# Reshaping an antibody against a DsrE family protein

The starting design is an antibody Fv set against a DsrE family protein from Actinomycetota. Every structure and every shift in binding here is calculated, not measured. Residues are numbered sequentially along each chain.

Target: MKILYLGITGASDPTRASIPLHVAANGSVEAGQECAVVLAGDATELVSRETAERVEGVGVPPAKELFQKLLDHQVPVYV

Starting design: VH: QVQLVQSGAEVKKPGASVKVSCKASGYTPLSSRVSWVRQAPGQGIEWMGWIHDLTDSANYAQKVQGRVTMTTDRSTSTAYMDLRSLRSDDTAVYYCARRPTITSLSQPKEPGKLVWGQGTTVTVSS VL: DVVMTQSPLSLPVTLGQPASISCRSSQSSVHSNGNTYRNWFQQRPGQSPRRLIYKLSNRDSGVPDRFSGSGSGTDFTLKISRVEAEDVGFYYCMQRQVRSATFGGGTKVEIK

Heavy-chain CDR-H3 pairs its backbone with the target's strand at V77 and V79. CDR-H1 and CDR-H2 lie against the target's stretch from V47 to D72, while the light chain gathers around target D72, H73 and Q74. The starting design is our first baseline.

## Heavy-chain L54F and T55L

What happens if these CDR-H2 neighbors become larger and more hydrophobic? The result is a large predicted gain. L54 lay against target E53 and K64, and T55 touched K64 and hydrogen-bonded to Q68. The pose now shifts: F54 settles against target V47, S48 and F67, and L55 against F67, Q68 and L71. Covering this largely nonpolar patch plausibly outweighs the lost hydrogen bond. This variant becomes the baseline.

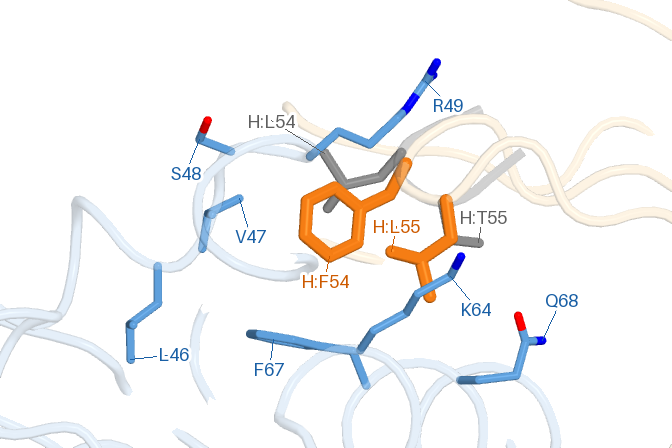
Heavy-chain L54F and T55L near target V47, F67 and Q68, with old side chains gray, new ones orange and target residues blue. Dashes in these pictures mark polar contacts in a single prediction; the text goes by what most predictions agree on, which may be fewer bonds.

## Heavy-chain H52Y and L105P, light-chain V98P

How does a tyrosine in CDR-H2 fare alongside prolines in CDR-H3 and CDR-L3? Predicted binding is about level, so the baseline stays. H52 touched target L71, and Y52 adds hydrogen bonds to L71 and D72. P105, lacking an amide hydrogen, gives up leucine's backbone bond to target V79, along with contact with V38 and Y78. P98 still touches target D72 and H73. Gains and losses may cancel.

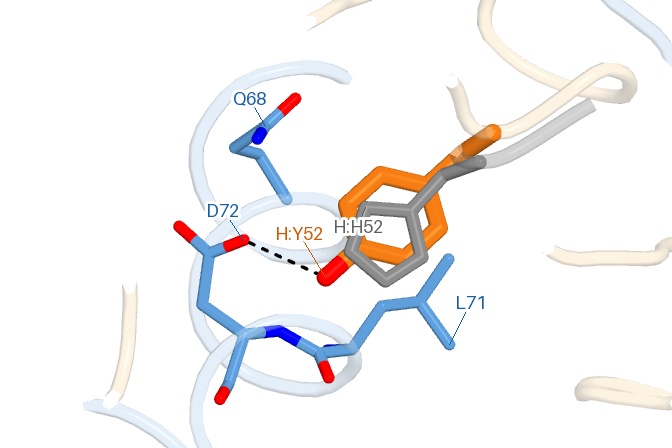
Heavy-chain H52Y with target Q68, L71 and D72.

## Light-chain K55R and R99N

Can one basic residue be exchanged and another made neutral? The calculation strongly disfavors this, and we keep the baseline. In it, K55 forms a salt bridge with target E34, and R99 with D72. The variant cannot be placed reliably, so its contacts are unknown. Asparagine cannot supply the charge that complements D72, which is one possible cause.

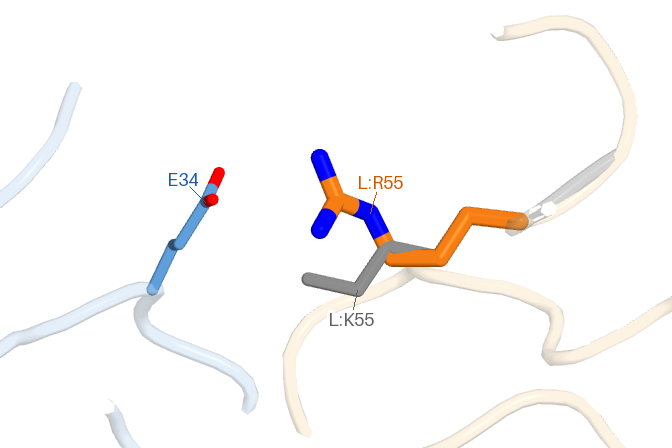
Light-chain K55R near target E34, with the variant laid onto the baseline's pose.

## Heavy-chain I102H, light-chain R99K

Suppose lysine preserves that charge while histidine enters CDR-H3? A large predicted loss follows, and neither change is kept. I102 rested against target V47 and V77, whereas the more polar H102 finds no lasting partner. K99 only grazes target D72, without arginine's salt bridge. CDR-H2 also loses backbone bonds to target R49. Either change could be responsible.

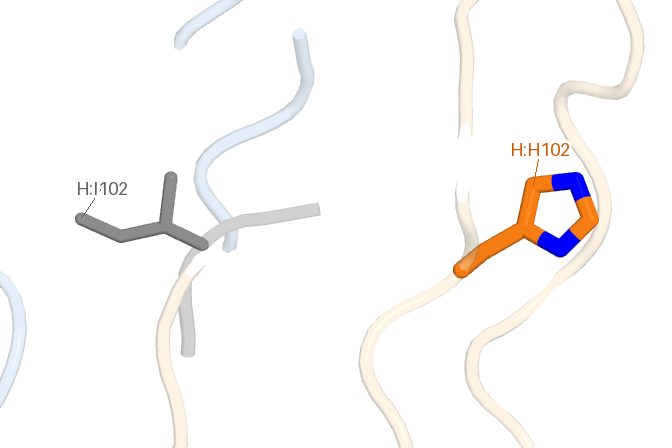
Heavy-chain I102H, with no target residue close enough to be drawn.

## Heavy-chain L30I and T103V

What do isoleucine in CDR-H1 and valine in CDR-H3 offer? Together they are predicted to strengthen binding, and they enter the baseline. I30 touches target V79, as leucine did. V103 retains threonine's backbone bonds to target V77 and V79 and adds contact with Y78. Valine suits an extended strand and offers that ring a methyl in place of a hydroxyl, though its share of the gain is not isolated.

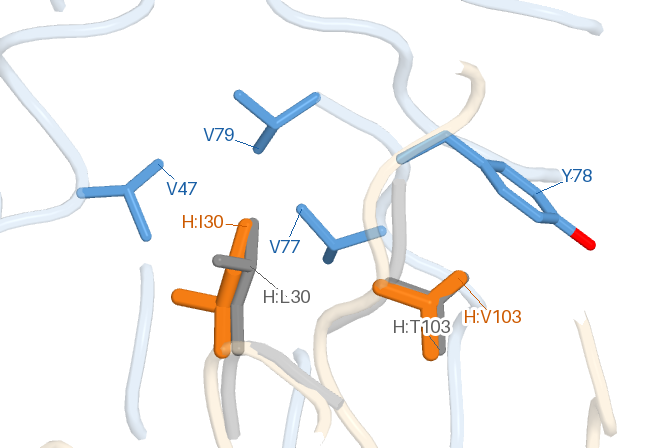
Heavy-chain T103V and L30I with target V47, V77, Y78 and V79.

## Heavy-chain R33G and D56S

Can CDR-H1 and CDR-H2 each spare a charge? This variant is expected to hurt badly and is set aside. R33 hydrogen-bonded to target Q74, which glycine cannot reach. D56 lay against target R49, and S56 hydrogen-bonds to it. Since that contact survives, losing arginine is the likelier cause, perhaps partly because glycine loosens the backbone.

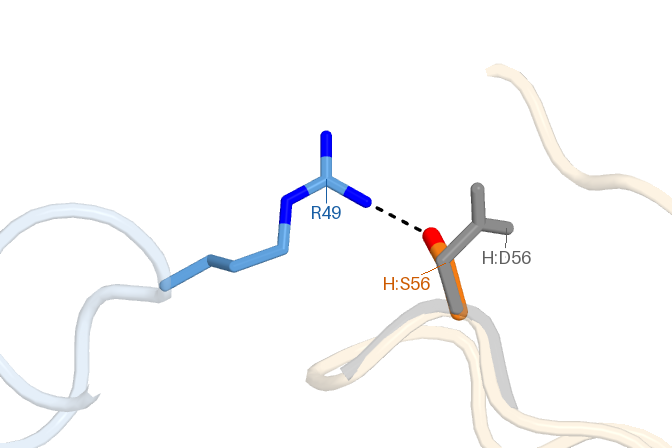
Heavy-chain D56S with target R49.

## Heavy-chain H52Y, light-chain V98P

What does this pair do on the present baseline, with heavy-chain L105 intact? The calculation sees no real difference, and neither is adopted. Y52 keeps histidine's contact with target L71 and adds a hydrogen bond to its backbone. P98 touches target D72 but loses valine's contact with H73, and light-chain K55 loses its salt bridge. An added hydrogen bond need not mean a net gain.

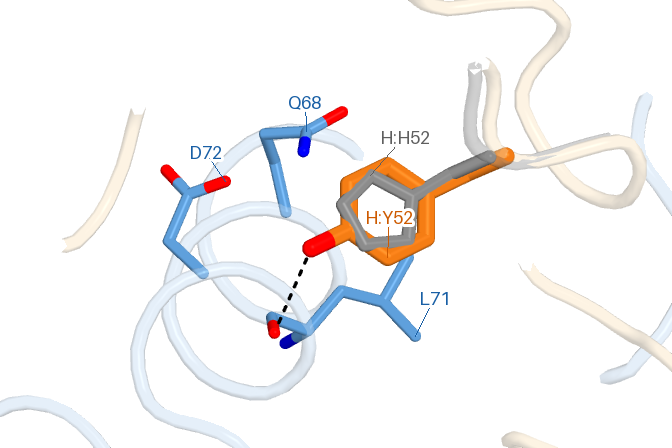
Heavy-chain H52Y beside target Q68, L71 and D72.

## Heavy-chain R33S and F54V

What if both side chains shrink? Binding is predicted to weaken, so the baseline holds. S33 loses arginine's hydrogen bond to target Q74. F54 touched target V47, S48, A52 and F67 and made a backbone bond to R49, but V54 reaches only V47. Valine seems too short for this patch, although the missing arginine could also explain the result.

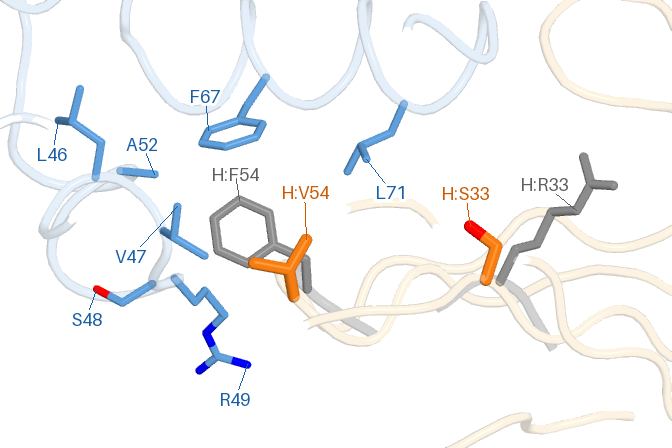
Heavy-chain F54V and R33S with target residues including V47, S48, A52 and F67.

## Heavy-chain D56G, light-chain Y37F

How much do this carboxylate and this CDR-L1 hydroxyl matter? Removing both leaves predicted binding much the same, and the baseline stands. G56 only brushes target R49, where aspartate made fuller contact. F37 rests against target Q74, which tyrosine merely skimmed. Tolerance of D56G strengthens the suspicion that R33G drove the earlier loss with D56S.

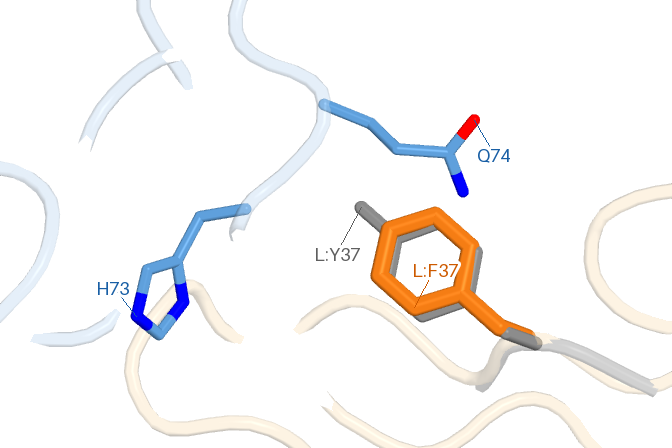
Light-chain Y37F with target H73 and Q74.

## Heavy-chain H52Y, S104P and P111L

What if the tyrosine comes with a proline added to CDR-H3 and another removed? The calculation favors this variant, which becomes the baseline. Y52 again adds a bond to the backbone of target L71. P104, like serine, hardly meets the target, but may stiffen the loop. L111 reaches target P76 and Y78, where proline had no stable contact.

Since variants with H52Y were level before, the CDR-H3 changes are the likelier source of the gain. Light-chain K55 loses its bridge to target E34, so that bridge appears dispensable.

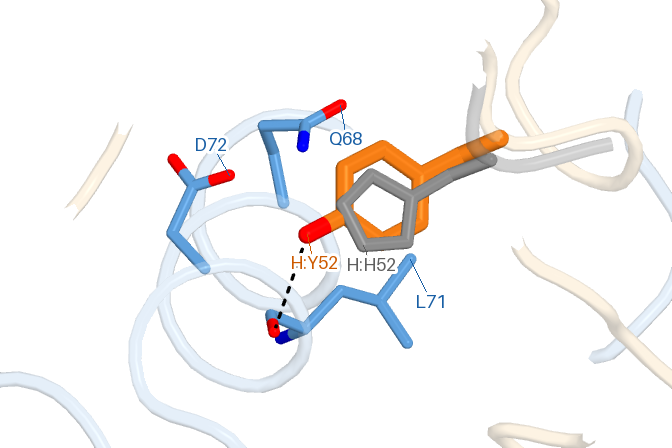
Heavy-chain H52Y near target Q68, L71 and D72.

## Heavy-chain F54L, R99W and V103P

How does the interface take leucine in CDR-H2, with tryptophan and proline in CDR-H3? The predicted loss is large, and all are discarded. L54 keeps contact with target V47 and S48 but lets go of A52 and F67. W99 loses arginine's hydrogen bond to target Q74. P103 still meets target Y78 and V79 but loses valine's backbone bond to V77, probably because proline cannot donate one.

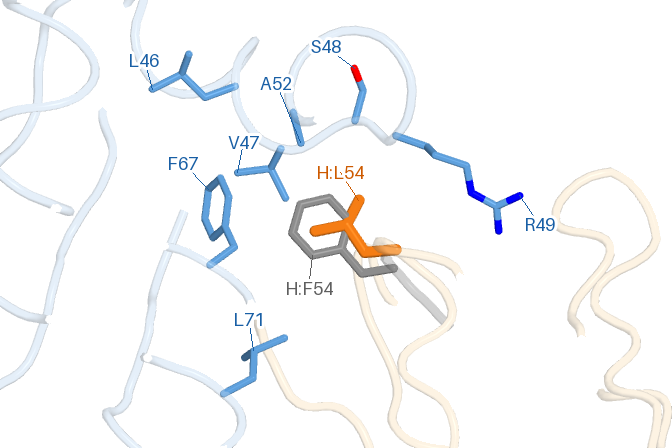
Heavy-chain F54L with target residues including V47, S48, A52 and F67.

## Heavy-chain I30V and T101A, light-chain R99Y

What comes of trimming the heavy chain while making a light-chain arginine aromatic? This is expected to hurt, and the baseline is retained. V30 keeps isoleucine's contact with target V47 but loses V79. A101 scarcely reaches target L71, where threonine rested. Y99 touches target D72 without a salt bridge. Every replacement of light-chain R99 has accompanied a predicted loss, though never as the sole change.

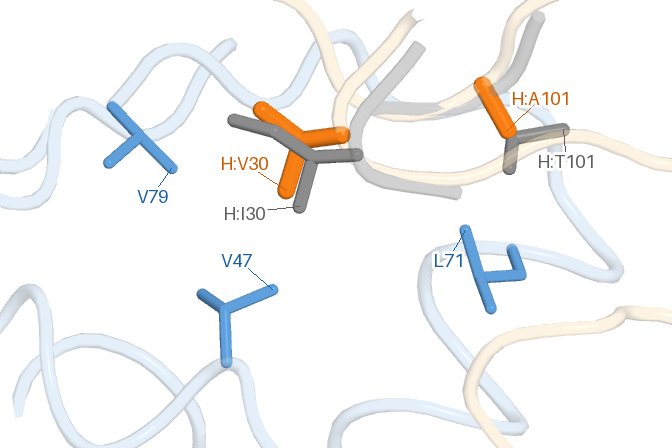
Heavy-chain I30V and T101A with target V47, L71 and V79.

## Heavy-chain L55F and V103W

What about larger aromatic side chains at these hydrophobic positions? The calculation disfavors them, and they are dropped. F55 keeps leucine's contacts and extends to target R49, A52, E53 and K64. W103 preserves valine's strand pairing and contact with target Y78. Elsewhere, heavy-chain D56 and P108 and light-chain N33 lose contacts. Crowding is possible, but the contacts give no clear explanation.

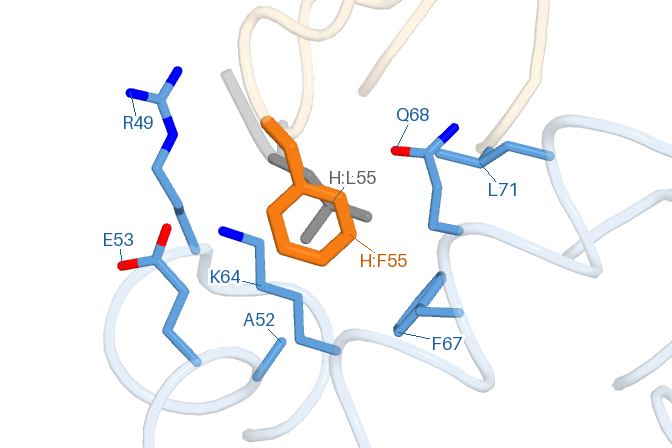
Heavy-chain L55F with target R49, A52, E53, K64, F67, Q68 and L71.

## Heavy-chain D53F and L105S

What if CDR-H2 gains a hydrophobic residue while CDR-H3 loses one? The outcome is a predicted loss, leaving the baseline in place. F53 keeps aspartate's backbone bond to target R49 but removes a negative charge near it. S105 keeps the backbone bond to target V79 but loses leucine's contact with V38 and Y78. L105P lost those contacts too in a level variant, so they may not explain this result.

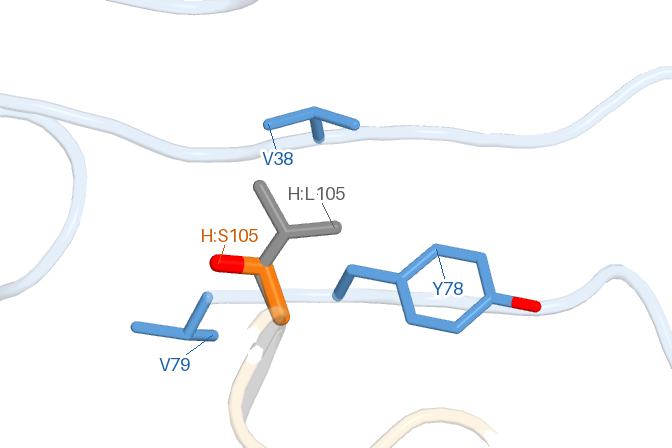
Heavy-chain L105S with target V38, Y78 and V79.

## Heavy-chain I30M and F54L

How does leucine at 54 behave when paired with methionine at 30? Predicted binding is essentially unchanged, and the baseline remains. M30 keeps isoleucine's contact with target V79 but loses V47. L54 covers less than phenylalanine, yet here retains target V47, S48 and F67. This suggests that the earlier large loss with F54L owed more to heavy-chain R99W or V103P.

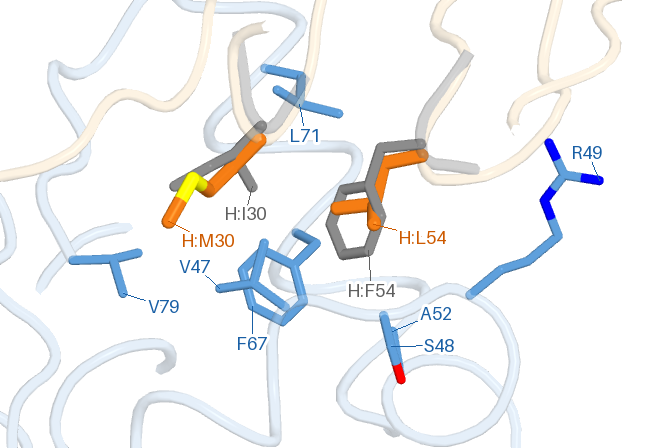
Heavy-chain F54L and I30M with target residues including V47, F67 and V79.

## What this target asks of a binder

The best design carries heavy-chain L30I, H52Y, L54F, T55L, T103V, S104P and P111L. It shows a large predicted gain over the start, with a confidently modelled interface.

Final design: VH: QVQLVQSGAEVKKPGASVKVSCKASGYTPISSRVSWVRQAPGQGIEWMGWIYDFLDSANYAQKVQGRVTMTTDRSTSTAYMDLRSLRSDDTAVYYCARRPTIVPLSQPKELGKLVWGQGTTVTVSS VL: DVVMTQSPLSLPVTLGQPASISCRSSQSSVHSNGNTYRNWFQQRPGQSPRRLIYKLSNRDSGVPDRFSGSGSGTDFTLKISRVEAEDVGFYYCMQRQVRSATFGGGTKVEIK

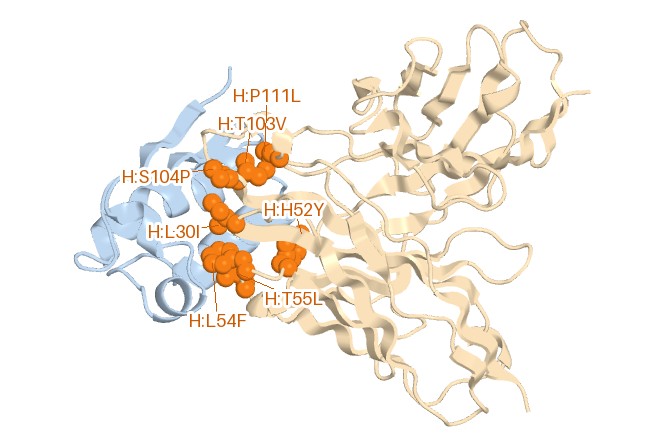
The final complex, with the target pale blue, the binder pale orange and side chains that differ from the start as orange spheres.

The predictions favor hydrophobic cover for target V47, F67 and L71, with phenylalanine or perhaps leucine at heavy-chain 54, leucine at 55 and isoleucine at 102. They also favor CDR-H3 backbone pairing with target V77 and V79, with heavy-chain V103, L105 and L111 around target Y78.

On the polar side, they favor keeping light-chain R99 against target D72, heavy-chain R99 near target Q74, and heavy-chain R33. Heavy-chain 56 and light-chain 37 and 98 appear more forgiving.

The calculation disfavors variants that replace those arginines, put valine at heavy-chain 54, histidine at 102 or proline at 103, or enlarge 55 and 103 together. Because changes always came in groups, these preferences remain inferences about any single position.